Reading a nanobody interface on Cas2

The binder covers a patch of helices and neighbouring loops, along with a little strand, on the CRISPR-associated endoribonuclease Cas2 from Pseudomonadota. It is a nanobody, a single antibody domain with the loops CDR1, CDR2 and CDR3 set in a framework. All structures and binding outcomes here come from computational prediction, and none is measured.

Target sequence: MIPQPEILMSVYLIAYDLVEEKKNAQIDYQRLWDELRRLGAHRTQLSTWLINVTNTPQELVEHFRDFVDHNDRIWVTKVFRGERWFVNAMAGTNKWLEANPPEPR

Starting binder: QVKLQESGGGLVQPGGSLRLSCASSVPLSNIKVAGWYRQAPGKQRELVAGISGGDDTTYADSVKGRFTISRDDAKNTVFLQMNSLTTEDTAVYYCNALAEVDGLRGLYWGQGTQVTVSS

Predicted starting complex, target first:
Amino acid sequence: MIPQPEILMSVYLIAYDLVEEKKNAQIDYQRLWDELRRLGAHRTQLSTWLINVTNTPQELVEHFRDFVDHNDRIWVTKVFRGERWFVNAMAGTNKWLEANPPEPR
Amino acid sequence: QVKLQESGGGLVQPGGSLRLSCASSVPLSNIKVAGWYRQAPGKQRELVAGISGGDDTTYADSVKGRFTISRDDAKNTVFLQMNSLTTEDTAVYYCNALAEVDGLRGLYWGQGTQVTVSS
């Protein structure tokens, strides 16, 4: 039997830069934060979230760009088991990763 | 493969109402969250309304009190009831959902339905 390519879930790290030109940016970024929470993403740093989905990085960037200003920056990269490490992540990060284990490389 | 299909758009006069439907190819028990987005010409796409599996809802400030998102599990359909429409509501409306089937969770988009509010 020849294995077929399969759809797999991937854990992604989503990072963004808040462009400080807008002093009331809390309201603007609340749209992004609400959408990330709505989709089950977990905030692990002030501007960094984890999400576990079958989508590609391109699909995620295209979706989330509608929740930021056009000059804000978004980066999405895949996370693998054994190829990441952190200290002082926001509360719930270890529990989230237990429920959403990254795939091995 | 999860597929979402919007319907119910059209031409309506200011002050009128429309109900949009988003039919899902999978049971709504597989839909973790769903939402309606809109994109007006020359504008960014924006989330208009969202609904979770626990029936928690959220709305953009510009539509609160006028729009209602809901779901009907028997019809595998998410609805957006739009009342008191104005020309500012003219846009293509898109359905989007986070769905989990056989342990695989993905974000899916529909192709959109046009809503035009004009006299």

Residues are numbered sequentially along each chain, without an antibody numbering scheme. At the outset, the binder's framework residues Y37, Q44, R45, L47 and W109 lie against a mainly helical surface that includes target E35, R38, H63, D66 and F67. CDR1 also meets target R38, while CDR3 runs from target L39 toward N52, T54, N55, I7 and M9.

Every substitution is in the binder. Each variant is made from, and compared with, the current lead, meaning the best design so far.

1. What happens with V to A at position 33 in CDR1, plus G to D at 106, L to N at 107 and Y to M at 108 in CDR3? Predicted affinity decreases sharply. In the lead, V33 rests against target R38, L107 against target L39 and H63, and G106 and Y108 only graze the target. The variant cannot be placed reliably, and no single substitution can be blamed.

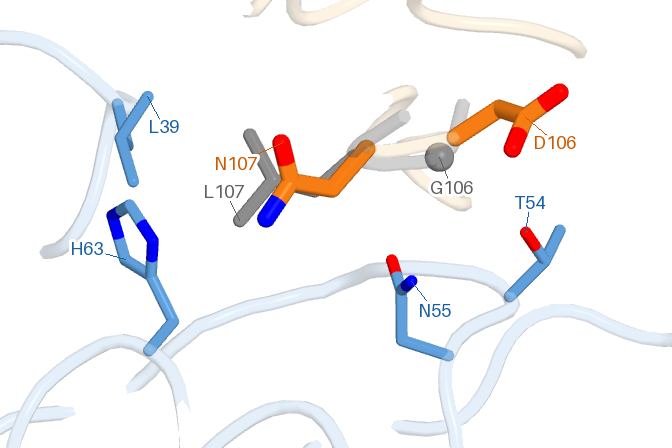
L to N at 107 and G to D at 106, overlaid on the earlier pose near target L39, T54, N55 and H63, with old side chains gray, new ones orange and target residues blue. Each close-up shows one of several predicted models, with close polar atoms joined by dashes; the text goes by what most predictions agree on, which may be fewer bonds.

2. How does L to Y at position 107 fare alone? It is predicted to weaken binding greatly. Leucine lies against target L39 and H63 while its backbone hydrogen-bonds to target N55. With tyrosine, no dependable binding mode emerges, perhaps because the long, rigid ring does not fit that space.

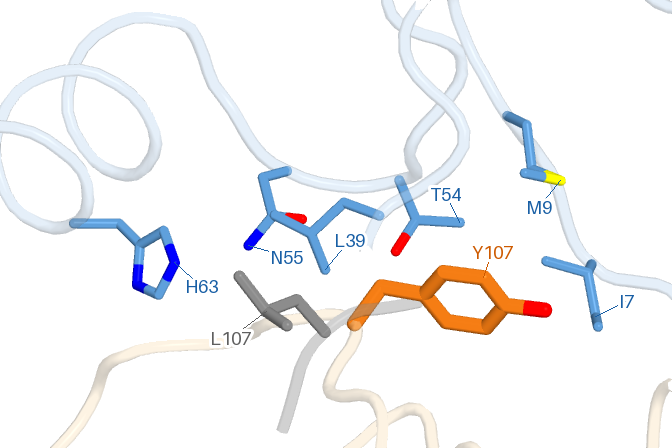
L to Y at 107, with target L39, T54, N55 and H63.

3. What about L to Q at position 107? This is computed to be highly unfavorable, and the binder's placement becomes uncertain. Glutamine is near leucine in size but ends in a polar amide, so the spot beside target L39 probably needs nonpolar character as well as a suitable shape.

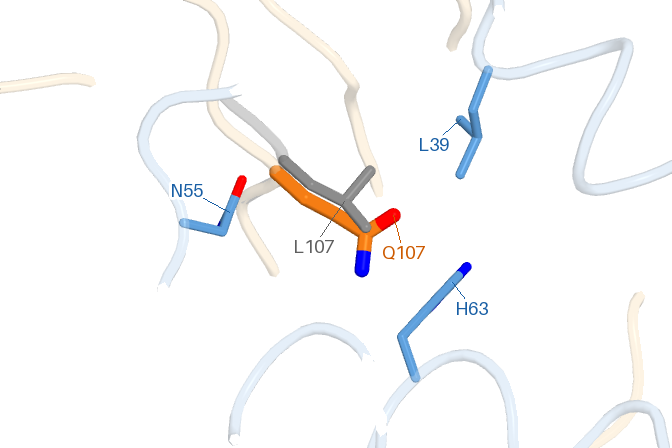
L to Q at 107, overlaid on the earlier pose beside target L39, N55 and H63.

4. What does R to Q at position 105 in CDR3 do? Predicted affinity decreases. Glutamine keeps arginine's contact with target M9 and its hydrogen bonds to the backbone of target N52 and T54, but loses the one to target N100. Binder L104 also shifts from target T54 to M9. Which difference matters is unclear.

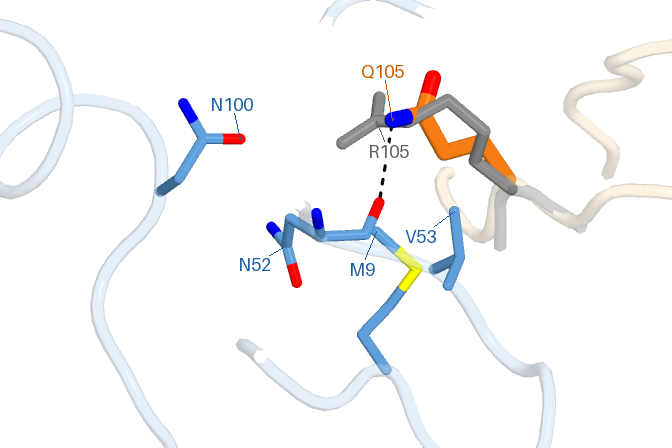
R to Q at 105, with target M9, N52, V53 and N100.

5. What follows from S to T at position 52 and G to D at 54 in CDR2, with L to F at 98 and L to G at 104 in CDR3? The set is predicted to be strongly deleterious. Neither CDR2 residue has a lasting target contact in the lead, whereas L98 meets target L39 and L104 meets target I7 and T54. Disturbing these nonpolar contacts may be costly, but the variant gives no trustworthy complex to inspect.

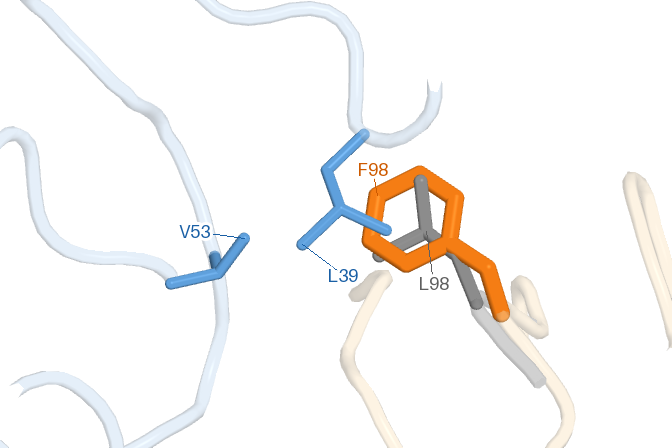
L to F at 98, with target L39 and V53.

6. How does R to K at position 105 compare? It is predicted to be neutral, so the starting design remains the lead. Lysine retains the contact with target M9 and the backbone pairing with target T54, while giving up the hydrogen bonds to target N52 and N100. Elsewhere, binder Y37 settles against target E35 and binder L47 leaves target F67. Losing the N100 bond is therefore unlikely to explain the glutamine result by itself.

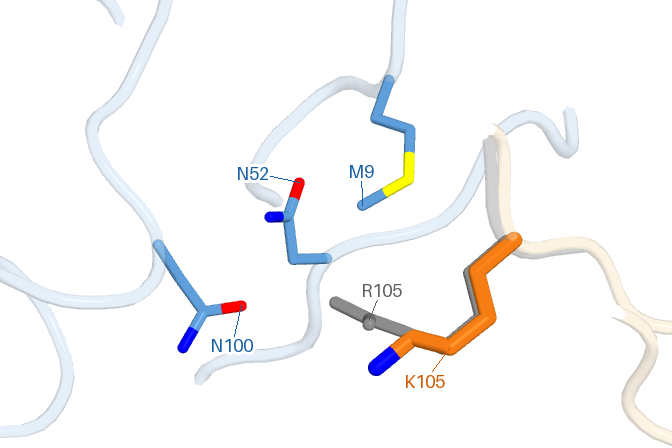
R to K at 105, with target M9, N52 and N100.

7. What is the effect of G to K at position 106? It is predicted to strengthen binding, and K106 is carried forward in a new lead. Glycine only brushes target T54 and N55, whereas lysine lies against N55. Binder N96 gains a hydrogen bond to target R38, although binder L47, L104 and R105 lose contact with target F67, I7 and M9, respectively. The added side chain may help by supplying surface and by restraining a flexible loop.

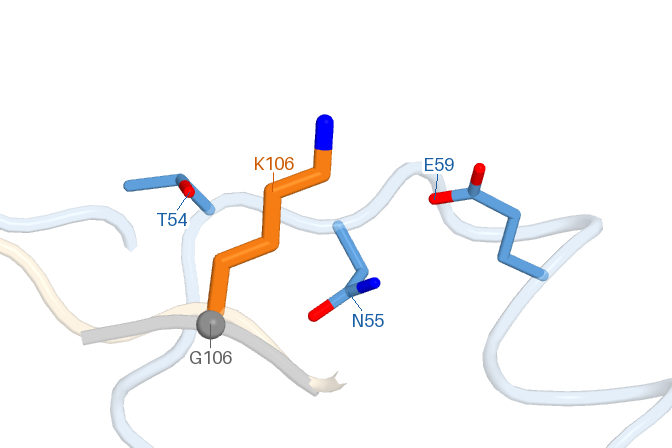
G to K at 106, with target T54, N55 and E59.

8. What comes of combining L to Y at position 98, L to Q at 104, R to K at 105 and L to F at 107? Predicted affinity falls steeply, and no credible arrangement is found. The set replaces the leucines that meet target L39, T54 and H63. The ring at 107 is a suspect, given the tyrosine result there, but this variant does not isolate it.

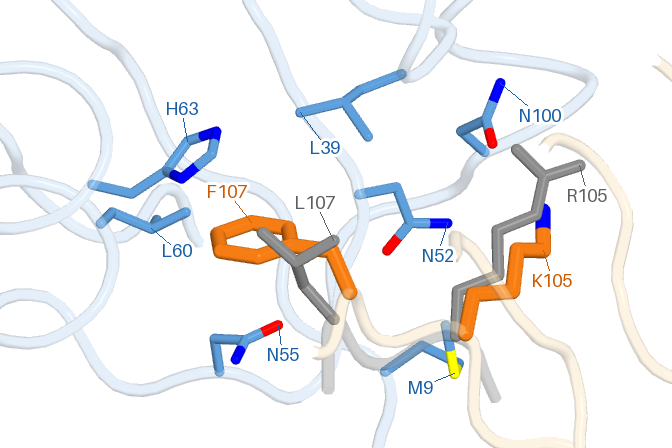
L to F at 107 and R to K at 105, with target M9, L39, N52, N55, H63 and N100.

9. And G to S at position 50 in CDR2, with G to K at 103, L to R at 104 and R to K at 105 in CDR3? The combination is computed to be favorable, and all four enter the current lead. S50 hydrogen-bonds to target R38, where glycine had no regular contact. K103 reaches target I7, where glycine only skimmed M9. R104 keeps leucine's contact with target T54 and adds a hydrogen bond to the target L8 backbone and a salt bridge to target E103. K105 preserves the T54 backbone bonds and touches target N52. The new polar pairings are plausible contributors, but the credit belongs to the set.

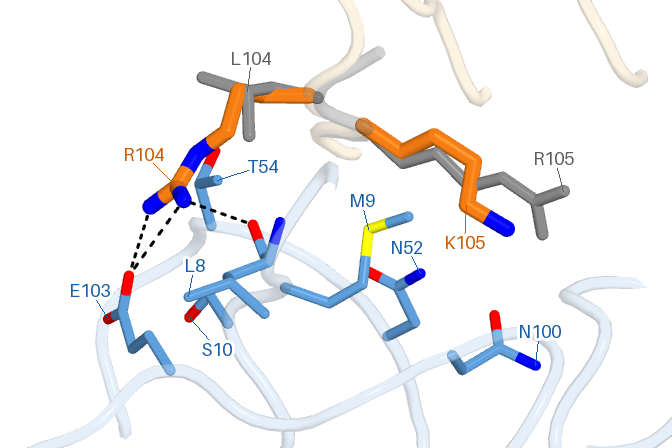
R to K at 105 and L to R at 104, with target L8, M9, N52, T54, N100 and E103.

10. What does K to Y at position 103 change? Predicted affinity is essentially unchanged, and lysine stays. Both side chains lean on target I7. Lysine's hydrocarbon stem and tyrosine's ring can each offer nonpolar surface, suggesting that charge matters little here.

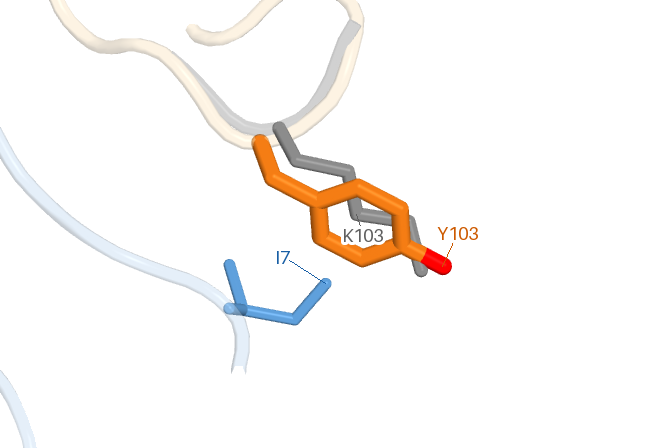
K to Y at 103, with target I7.

11. How does the binder respond to V to Q at position 33, A to W at 34, R to T at 104 and L to H at 107? Together they are predicted to weaken binding severely, leaving its position unresolved. In the lead, V33 and, marginally, A34 touch target R38. Threonine cannot reproduce R104's salt bridge to target E103, and histidine puts a polar ring where leucine meets target L39. Any of these could contribute.

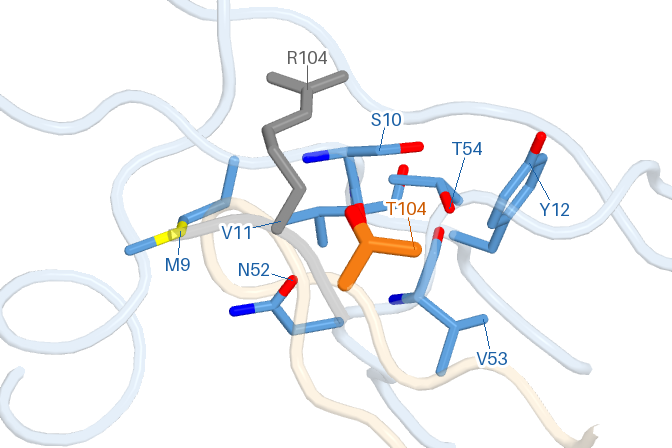
R to T at 104, overlaid on the earlier pose near target M9, S10, N52 and T54.

12. What does L to Y at position 98 do by itself? It is computed to be very unfavorable. Tyrosine keeps leucine's contact with target L39, reaches target V53, and hydrogen-bonds to the backbone of both L39 and target N52. However, binder S50 loses its hydrogen bond to target R38, and binder K105 leaves N52. The larger ring may displace its neighbours, though the contacts do not fully explain so large a penalty.

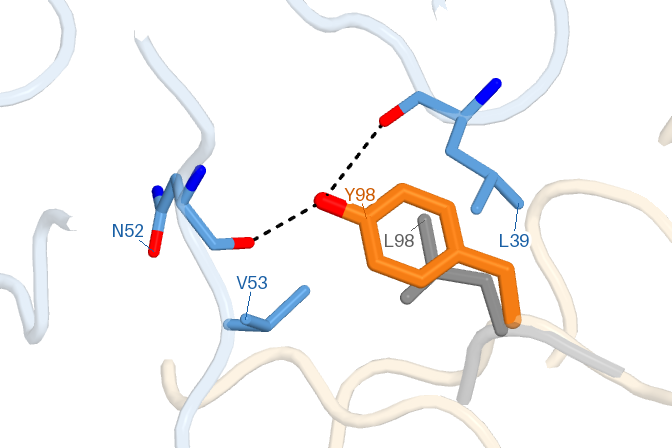
L to Y at 98, with target L39, N52 and V53.

13. What results from S to Q at position 50, L to F at 98, K to V at 105 and K to Q at 106? Predicted affinity drops a long way, and the model settles on no convincing complex. The replaced residues meet target R38, L39, N52 and N55, respectively. An aromatic ring at 98 again accompanies a large loss, but the other substitutions may share responsibility.

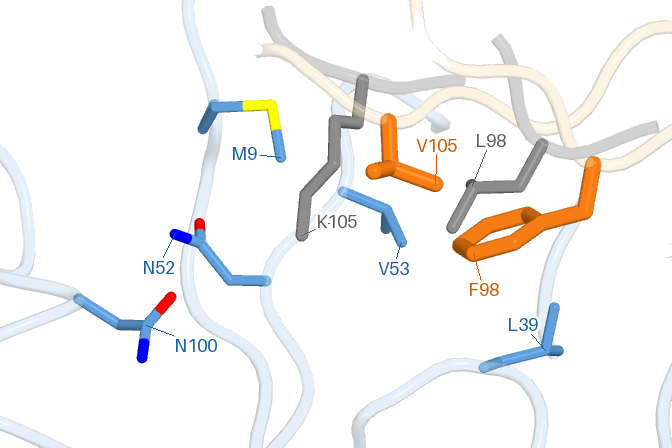
K to V at 105 and L to F at 98, with target M9, L39, N52, V53 and N100.

14. How does L to I at position 107 turn out? It is predicted to be beneficial, and I107 joins the current lead. Isoleucine keeps the contact with target L39 and the backbone hydrogen bond to target N55, and exchanges target H63 for close contact with target V53 and N55. It has leucine's size and nonpolar character but branches nearer the backbone, which seems to suit this site without tyrosine's bulk or glutamine's polarity.

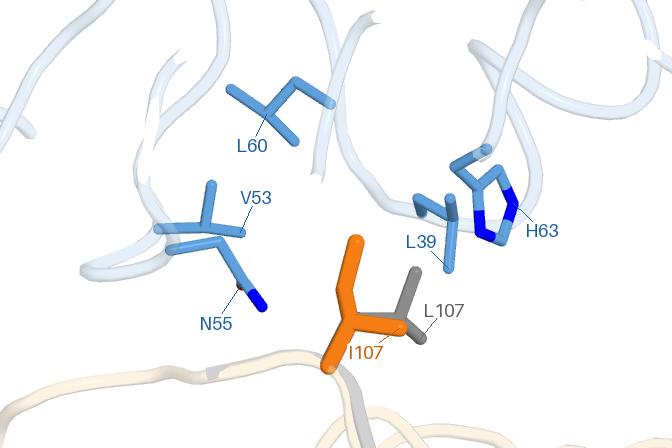
L to I at 107, with target L39, V53, N55, L60 and H63.

15. What about A to F at position 34 in CDR1? The substitution is computed to be neutral and is not kept. Alanine makes only a glancing contact with target R38, while phenylalanine hydrogen-bonds to it through the binder's backbone. That bond needs no ring, and the ring itself finds no partner on the target.

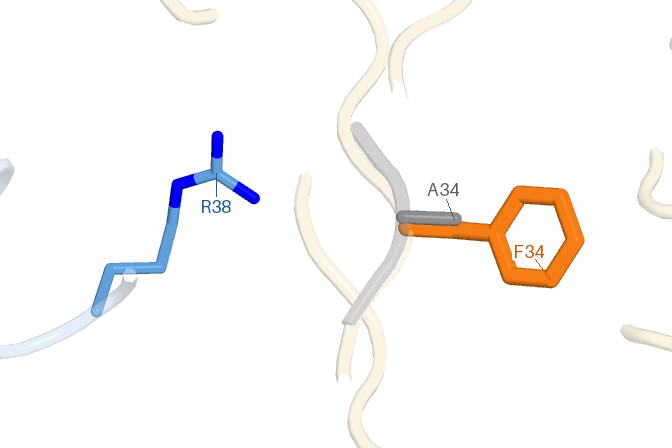
A to F at 34, with target R38.

16. What happens with S to Q at position 50 alone? This is predicted to weaken binding. Glutamine touches target R38 but loses serine's hydrogen bond to it. Binder L47 also parts from R38, and binder Q44 loses its hydrogen bond to the target R65 backbone and its contact with target D66. The longer side chain may push the framework out of alignment.

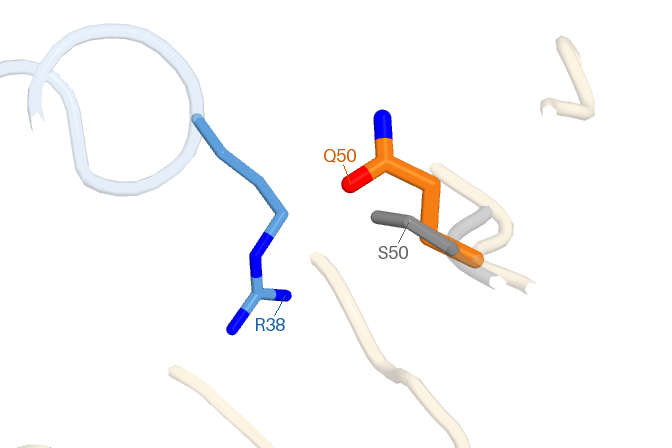
S to Q at 50, with target R38.

17. What is the effect of N to W at position 96, at the base of CDR3? Predicted affinity decreases. Tryptophan lies against target R38 in place of asparagine's hydrogen bond. Binder Y37 swaps its R38 contacts, including a hydrogen bond, for target H63. Binder W109 gains contact with target E59, while binder Q44 leaves target D66. The gains apparently do not repay the disrupted hydrogen bonding around R38.

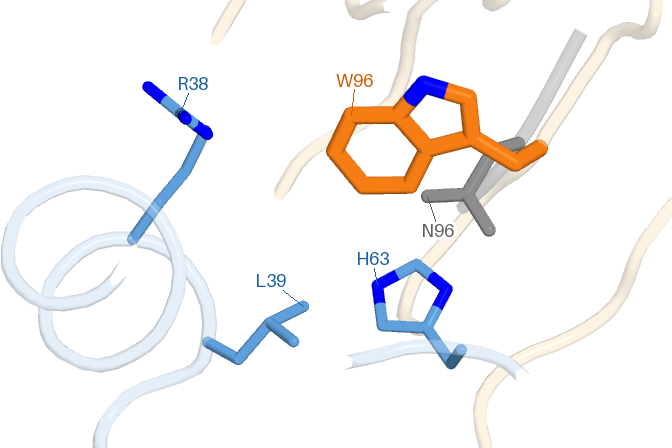
N to W at 96, with target R38, L39 and H63.

18. How does K to S at position 105 fare? It is predicted to be neutral, and the lead keeps lysine. Serine gives up the contact with target N52 but preserves the backbone hydrogen bonds to target T54. The main chain seems to do much of the work here, although glutamine also paired with T54 and its penalty remains unexplained.

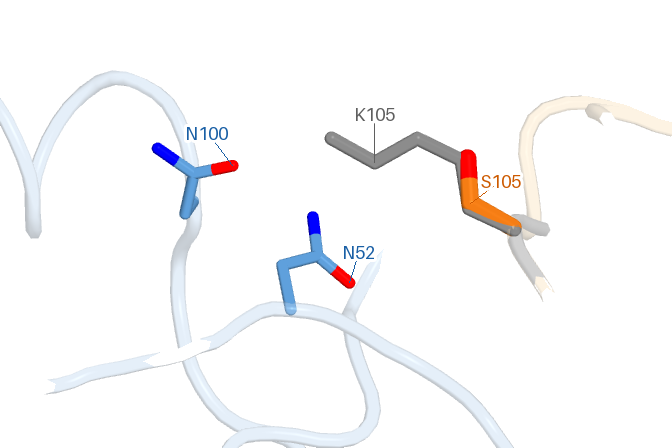
K to S at 105, with target N52 and N100.

The best design overall is variant 14, which carries S50, K103, R104, K105, K106 and I107. Its interface is modelled with confidence, and its predicted binding is much stronger than that of the starting design.

Final binder: QVKLQESGGGLVQPGGSLRLSCASSVPLSNIKVAGWYRQAPGKQRELVASISGGDDTTYADSVKGRFTISRDDAKNTVFLQMNSLTTEDTAVYYCNALAEVDKRKKIYWGQGTQVTVSS

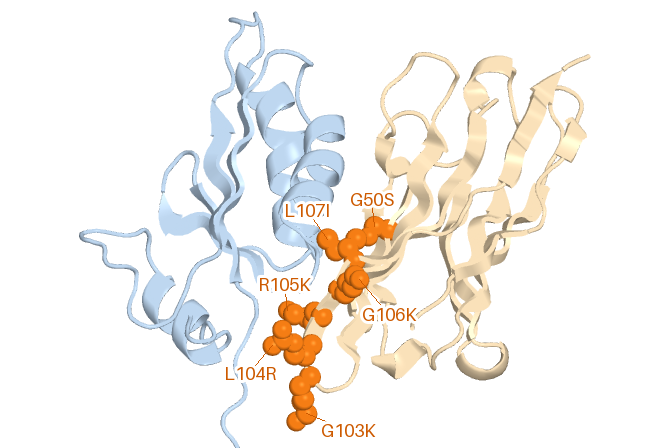
The whole final complex, with the target pale blue, the binder pale orange and side chains that differ from the start as orange spheres.

The predictions favor a binder that surrounds target R38 with hydrogen-bonding groups, supplied here by Y37, S50 and N96. Positions 50 and 96 appear to need short polar side chains. Binder Q44, R45 and W109 hold the neighbouring surface around target H63 to V68, though they are not varied here.

Beside target L39, the predictions favor medium-sized aliphatic residues: leucine at binder position 98 and isoleucine at 107. Along CDR3, they favor lysine over glycine at 106 and retain the backbone bonds from 105 to target T54 and from 107 to target N55. Arginine at 104 complements target E103, although its benefit is only seen within a set. Positions 34, 103 and 105 allow some variety.

The substitutions to avoid, on these predictions, are aromatic rings at 98 or 107, tryptophan at 96, and glutamine at 50, 105 or 107. An added contact is worth little if it dislodges the hydrogen bonds around target R38.